Mutating a helical minibinder against an anti-sigma factor antagonist

The target, an anti-sigma factor antagonist from Streptomycetaceae, has this sequence: MRTFHVGVTERPDRTVVTLTGELDSDTCPRVTRVTDTVSLTGRTLGLDLSGVSFMDSSGLNMLLVLRLRAEAENGALELYGMQEQGRRLLQLTGAGVLFSVRPALAV

The starting design is a 92-residue minibinder: SESLRKRLLYILELNAALAYVVERDGDEEFDELFRFVKRFANKFIKLLLDAEGMPKEEQEKVLEEIEERFEKAEKSVEEAVREFFEKRRRRR

Computed backbone of the complex, before any changes:
Amino acid sequence: MRTFHVGVTERPDRTVVTLTGELDSDTCPRVTRVTDTVSLTGRTLGLDLSGVSFMDSSGLNMLLVLRLRAEAENGALELYGMQEQGRRLLQLTGAGVLFSVRPALAV
Amino acid sequence: SESLRKRLLYILELNAALAYVVERDGDEEFDELFRFVKRFANKFIKLLLDAEGMPKEEQEKVLEEIEERFEKAEKSVEEAVREFFEKRRRRR
């Protein structure tokens, strides 16, 4: 719970931000600080959520804000490897229709 | 219910839009509205998650209670949003 990591991998076609731990009001600002440094102009931002075991409404809000930013910058947001708890949150809220949710990335 | 889910999604999108604006403008009034809407969204997501973990026969009754509380809080959110934008128009 106390451990949270944010990693960045640049790829020719996208920037992948990898998250490990729990997404809540304490950890979301750390992700935002990283994603603020990423240009989305004409690019895809991939969020690798395969290491995210828990996400609350703060985490969902962060995703929705990133989606708005991607639209504003003519980029795209893709979510990778969302675990069951996160998928249930999207289903429960109906927000799943707003995101491109994809399988976990191959390492 | 699908109706409740759609209305909650609207509030979540509103909250994200407010967060986006607060990040750009840093306006104290936007920040207050954002926190108010965020608290509403957080409360109802938690209530829905708790209800989903209950036995099915209990879920129906609890969901009805959640919907009643949502309707009251939704009106408060809509009023707060309307009043906020009315004030900003007057400043122009």

The site is a mostly helical face of the target, where Leu60, Leu64, Leu92 and Leu98 lie among polar residues such as Ser57, Asn61 and Arg67. From the binder's first helix, Arg5, Leu9 and Leu12 cover the target's stretch from Gln91 to Ala95, Glu13 pairs with Arg67, Ala16 sits against Leu64, and Tyr20 lies along Arg69. From the second helix, Asn42 and Ile45 meet the target's Ser57, Leu48 and Leu49 flank its Leu92, and Glu52 pairs with its Arg88. Every structure and binding outcome here is a computational prediction, not a measurement. Each round mutates the best design so far, the incumbent, and is judged against it.

The first round changes glutamate 52 to glutamine, and with this variant the binder is predicted to hold the target about as before. Glu52 forms a salt bridge with the target's Arg88, whereas the neutral amide gives that up and only grazes Leu92. The bridge seems to contribute little, as is common for ion pairs exposed to water. The incumbent stays.

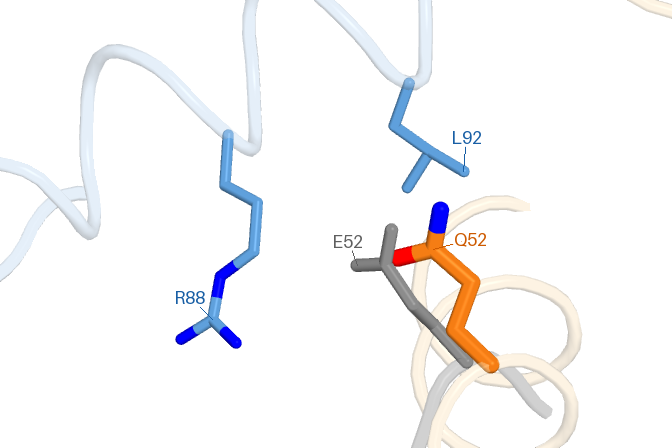
Glutamate 52 to glutamine beside the target's Arg88 and Leu92, with the old side chain in gray, the new one in orange and target residues in blue. Here and below, any dashes link polar atoms that lie close in one sampled model; the description keeps to bonds found in a majority of the models.

Round two combines leucine 8 to tyrosine with leucine 48 to valine. The variant is predicted to be a far worse binder than the incumbent and is dropped. Leu8 only brushes the target's Thr93, while Leu48 rests on Leu92. The mutant cannot be placed reliably on the target, so there are no new contacts to read. A bulky ring at 8 or a shorter reach at 48 could be responsible.

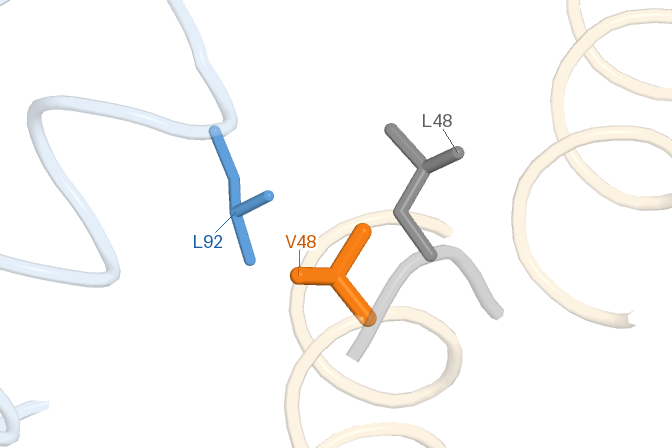
Leucine 48 to valine, with the target's Leu92.

Round three takes asparagine 15 to isoleucine. Compared with the incumbent, this binder shows a large loss of predicted affinity and is set aside. Asn15 makes only glancing contact with the target's Asn61, yet without it no dependable binding mode emerges. Perhaps a branched hydrocarbon is a poor neighbour for that amide, though so light a contact hardly accounts for the size of the loss.

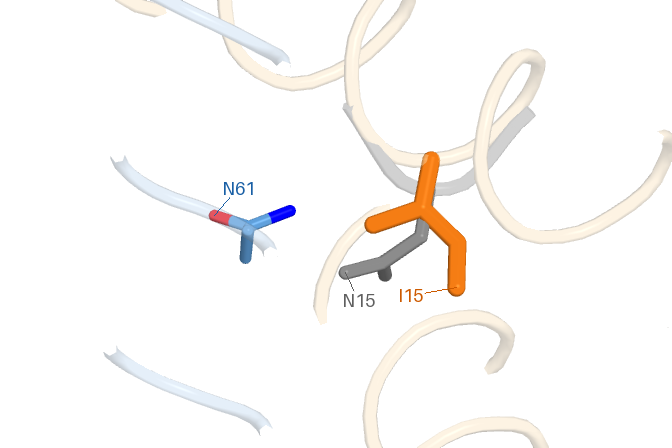
Asparagine 15 to isoleucine, with the target's Asn61.

Next comes alanine 16 to isoleucine, a variant predicted to bind much worse. The alanine's methyl group lies directly against the target's Leu64, and with isoleucine the complex becomes uncertain. The likely reading is that the helix approaches too closely here to admit a larger side chain. Ala16 stays.

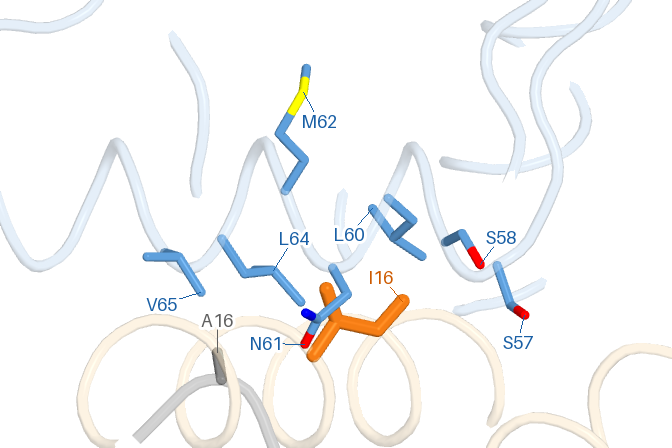
Alanine 16 to isoleucine, laid onto the earlier design's pose, with target residues including Leu60, Asn61, Leu64 and Val65.

If glutamate 23 is changed to arginine, as in round five, the binder is expected to bind better. The glutamate merely skims the target's Thr32 and Val65. Arginine lies against Thr32 and forms a salt bridge with Asp36, so the gain probably comes from offering an acidic spot a long, positive side chain in place of a negative one. This becomes the incumbent.

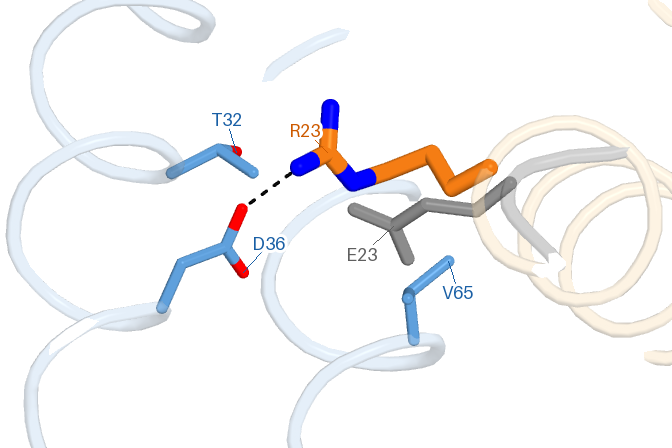
Glutamate 23 to arginine, with the target's Thr32, Asp36 and Val65.

Round six introduces leucine 9 to threonine, asparagine 15 to tyrosine and asparagine 42 to leucine, and predicted binding weakens sharply. In the incumbent, Leu9 covers the target's Gly94, Ala95 and Leu98, Asn15 is near Asn61, and Asn42 hydrogen bonds to Ser57. The triple mutant has no trustworthy placement. It shrinks a hydrophobic contact, adds bulk at 15 and removes a hydrogen-bonding group all at once, so the blame cannot be divided. None is kept.

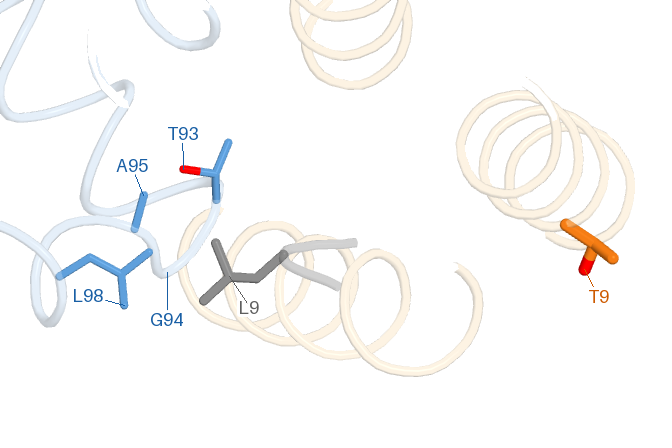
Leucine 9 to threonine, laid onto the earlier design's pose, with the target's Thr93, Gly94, Ala95 and Leu98.

Round seven changes asparagine 42 to aspartate, and the binder is then predicted to grip the target more tightly. Both side chains hydrogen bond to the target's Ser57, so the contacts alone do not explain the gain. A carboxylate may simply be the stronger acceptor for a serine hydroxyl. Asp42 joins Arg23 in the incumbent.

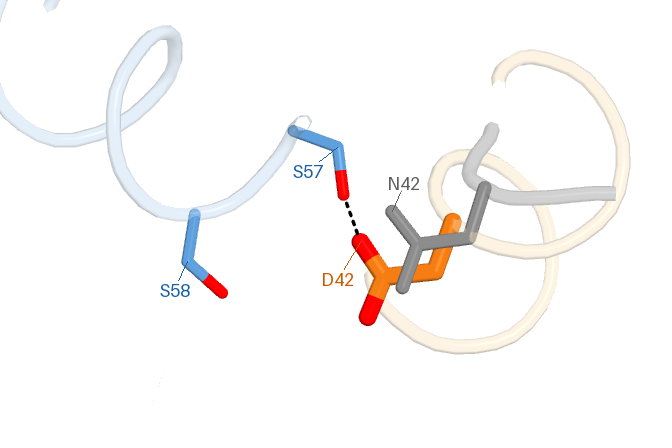
Asparagine 42 to aspartate, with the target's Ser57 and Ser58.

Round eight tries alanine 16 to methionine, which makes a far poorer predicted binder than the incumbent. The snug contact with the target's Leu64 again gives way to an unresolved complex. Methionine is flexible and unbranched, yet it fares as isoleucine does, which points to size rather than shape as the problem. The alanine remains.

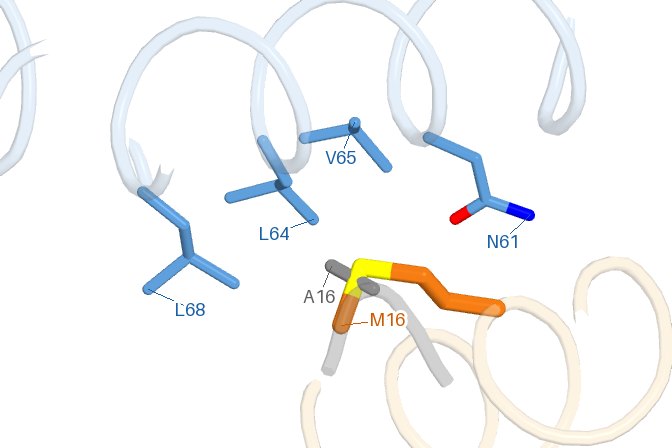
Alanine 16 to methionine, with the target's Asn61, Leu64, Val65 and Leu68.

With phenylalanine 34 to tyrosine in round nine, the binder shows essentially no change in predicted affinity. Either ring only grazes the target's Asn61, and the added hydroxyl finds no partner on the target. The incumbent keeps its phenylalanine.

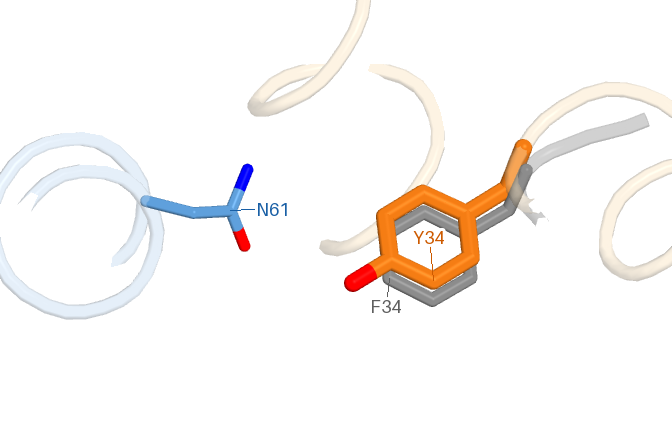
Phenylalanine 34 to tyrosine, with the target's Asn61.

Round ten makes leucine 48 to valine alone, and this variant is predicted to bind worse. Leucine sits firmly against the target's Leu92, which the shorter valine scarcely reaches. The binder's Leu12 picks up contact with the target's Leu60, apparently without compensating, and Leu48 stays. The loss is milder than in round two, suggesting that Tyr8 adds to the damage there, although the incumbent has since changed.

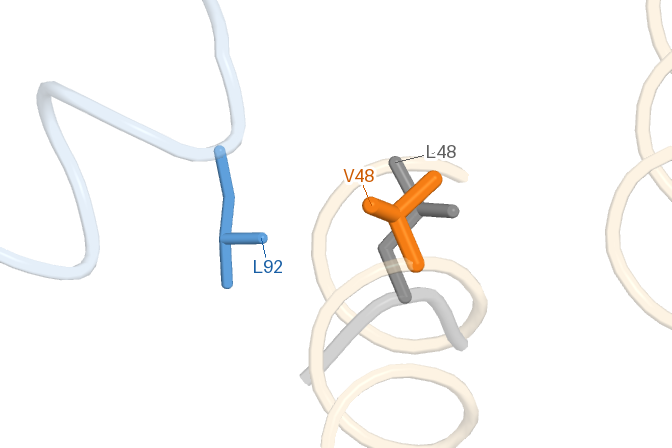
Leucine 48 to valine as a single mutation, with the target's Leu92.

If isoleucine 45 to alanine, leucine 48 to valine and glutamate 52 to lysine are made together, as in round eleven, the binder is expected to bind far worse. Beforehand, Ile45 lies against the target's Ser57 and Thr93, Leu48 against Leu92, and Glu52 loosely beside Arg88. Afterwards no convincing complex forms in the model. Trimming two neighbouring hydrophobic residues while setting a positive charge near an arginine plausibly undermines the second helix's hold. The variant is discarded.

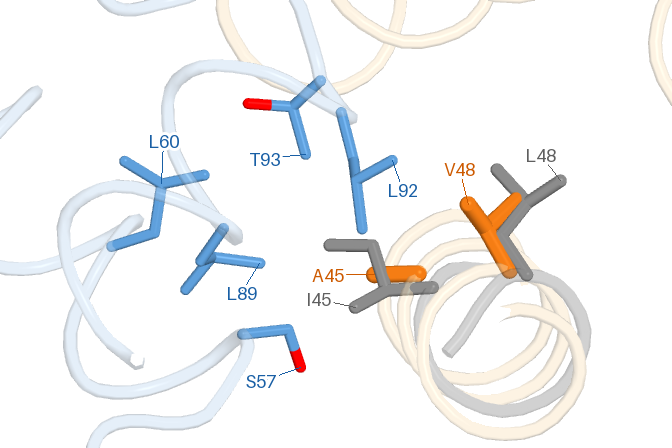
Isoleucine 45 to alanine and leucine 48 to valine, with the target's Ser57, Leu60, Leu89, Leu92 and Thr93.

Round twelve introduces alanine 19 to glutamine and leucine 49 to methionine, and predicted binding improves. Ala19 hardly reaches the target's Asn61 and Val65, but glutamine hydrogen bonds to the first and leans on the second. The binder's Asn15 also gains a hydrogen bond to Asn61, and its Tyr20 settles against Val65. Met49 keeps the leucine's contact with the target's Leu92 but loses Leu89. The new contacts cluster around Gln19, though neither mutation is tested alone. Both enter the incumbent.

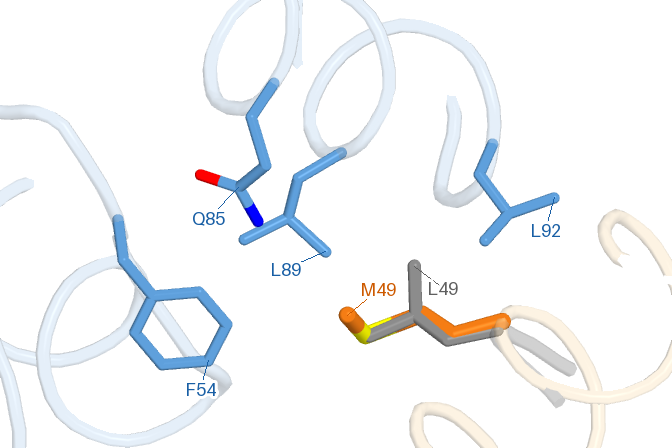
Leucine 49 to methionine, with the target's Phe54, Gln85, Leu89 and Leu92.

Round thirteen changes leucine 18 to alanine, leaving a binder predicted to hold the target more loosely. Neither residue keeps contact with the target, but the interface shifts. Arg5 and Leu12 come away from the target's Thr93, and Leu9 from Gly94, while Ile45 gains Leu89 and Leu92 and Lys38 pairs with the target's Asp56. Leu18 may help support the binder's own helices in their binding arrangement, and it is retained.

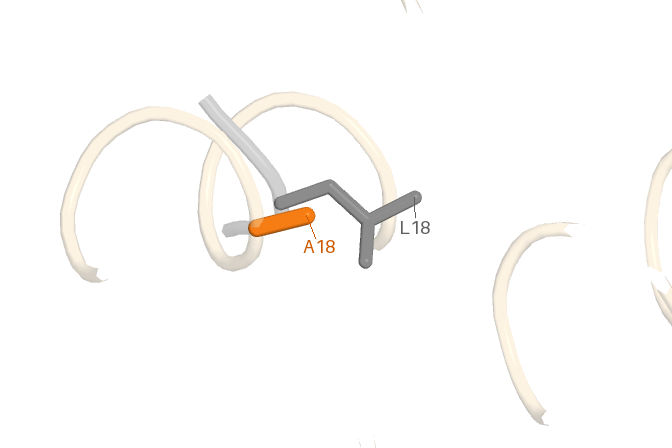
Leucine 18 to alanine, with no target residue close enough to be drawn.

Round fourteen brings tyrosine 20 to asparagine, arginine 23 to lysine and glutamate 52 to aspartate. The result is a weaker predicted binder than the incumbent and is not kept. Lys23 and Asp52 preserve the salt bridges to the target's Asp36 and Arg88, and Asp52 also touches Leu92. However, Asn20 loses the ring's contacts with the target's Val65 and Arg69, and Leu48 and Met49 both leave Leu92. Lost packing seems the likelier cause, but no single mutation can be blamed.

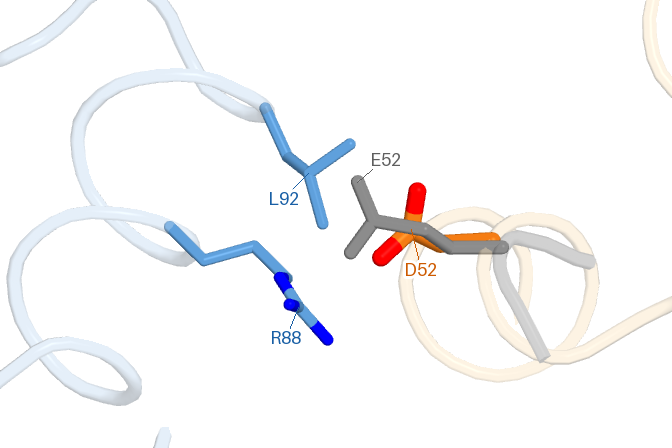
Glutamate 52 to aspartate, with the target's Arg88 and Leu92.

Round fifteen combines lysine 38 to glycine, isoleucine 45 to valine and alanine 80 to arginine, and the binder shows a gain in predicted affinity over the incumbent. Gly38 gives up a faint contact with the target's Ser58, Val45 keeps Ser57 but loses Thr93, and position 80, on the third helix, stays clear of the target. Met49 now reaches the target's Phe54 and Leu89, while Asn15 loses its hydrogen bond to Asn61. Smaller side chains may let the second helix seat more favorably, though the credit cannot be assigned. All three are carried forward.

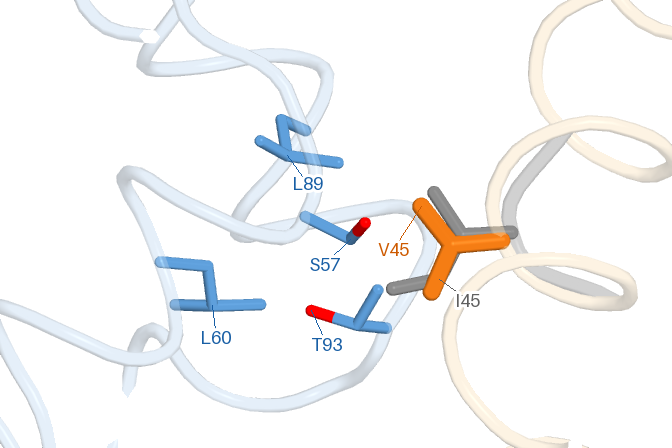
Isoleucine 45 to valine, with the target's Ser57, Leu60, Leu89 and Thr93.

Round sixteen changes phenylalanine 34 to valine, proline 55 to serine and the binder's own arginine 88 to tryptophan. This variant is predicted to bind worse and is dropped. None of these positions holds a lasting contact with the target before or after, so the interface offers no explanation. An effect on the binder's fold is possible.

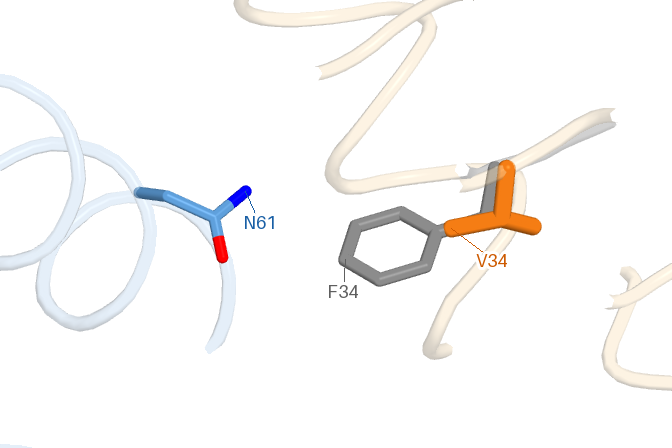
Phenylalanine 34 to valine, with the target's Asn61.

If alanine 41 to valine, leucine 48 to glycine and lysine 56 to proline are made, as in round seventeen, the binder is expected to bind much worse. Gly48 all but loses the target's Leu92, and position 56 remains off the interface. Val41 now presses on the target's Ser57, which also gains backbone-mediated hydrogen bonds with Gly38 and Asp42. But Val45 leaves Ser57, Met49 leaves Phe54, and Asp42 comes close to the like-charged Asp56 of the target. Lost packing and repulsion could both contribute, as could the tendency of glycine and proline to disturb helices. The incumbent stands.

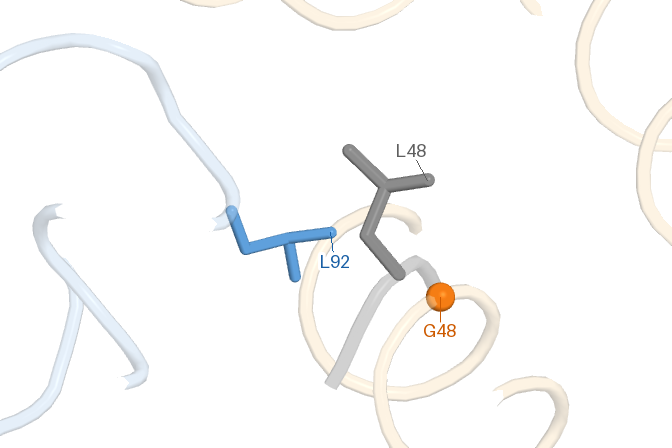
Leucine 48 to glycine, with the target's Leu92.

The best design is therefore the one from round fifteen, carrying Gln19, Arg23, Gly38, Asp42, Val45, Met49 and Arg80. Its interface is confidently modelled, and it is predicted to bind far better than the start.

Its sequence is: SESLRKRLLYILELNAALQYVVRRDGDEEFDELFRFVGRFADKFVKLLMDAEGMPKEEQEKVLEEIEERFEKAEKSVEERVREFFEKRRRRR

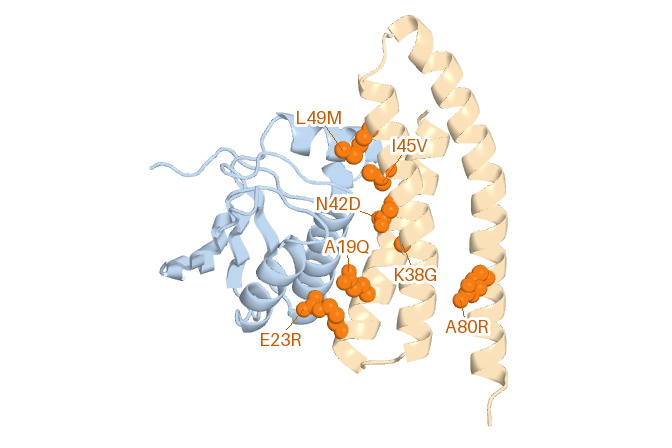
The whole final complex, with the target in pale blue, the binder in pale orange and side chains that differ from the start as orange spheres.

Against this target, the predictions favor hydrophobic coverage of Leu92 and its neighbours: a full-length leucine at binder position 48, with methionine at 49 reaching Phe54 and Leu89 and valine accommodated at 45. On the first helix they favor a small residue at 16 against the target's Leu64. The best design also keeps Arg5, Leu9 and Leu12 over the stretch from Leu92 to Ala95, Glu13 paired with Arg67, and Tyr20 along Arg69, though none is tested alone. The favored polar matches are arginine at 23 for the target's Asp36, aspartate at 42 for Ser57 and probably glutamine at 19 for Asn61, while the negative charge at 52 appears dispensable. The predictions argue against enlarging 16, shortening 48, putting large hydrophobic residues at 15, or trimming Leu18, which seems to matter without touching the target.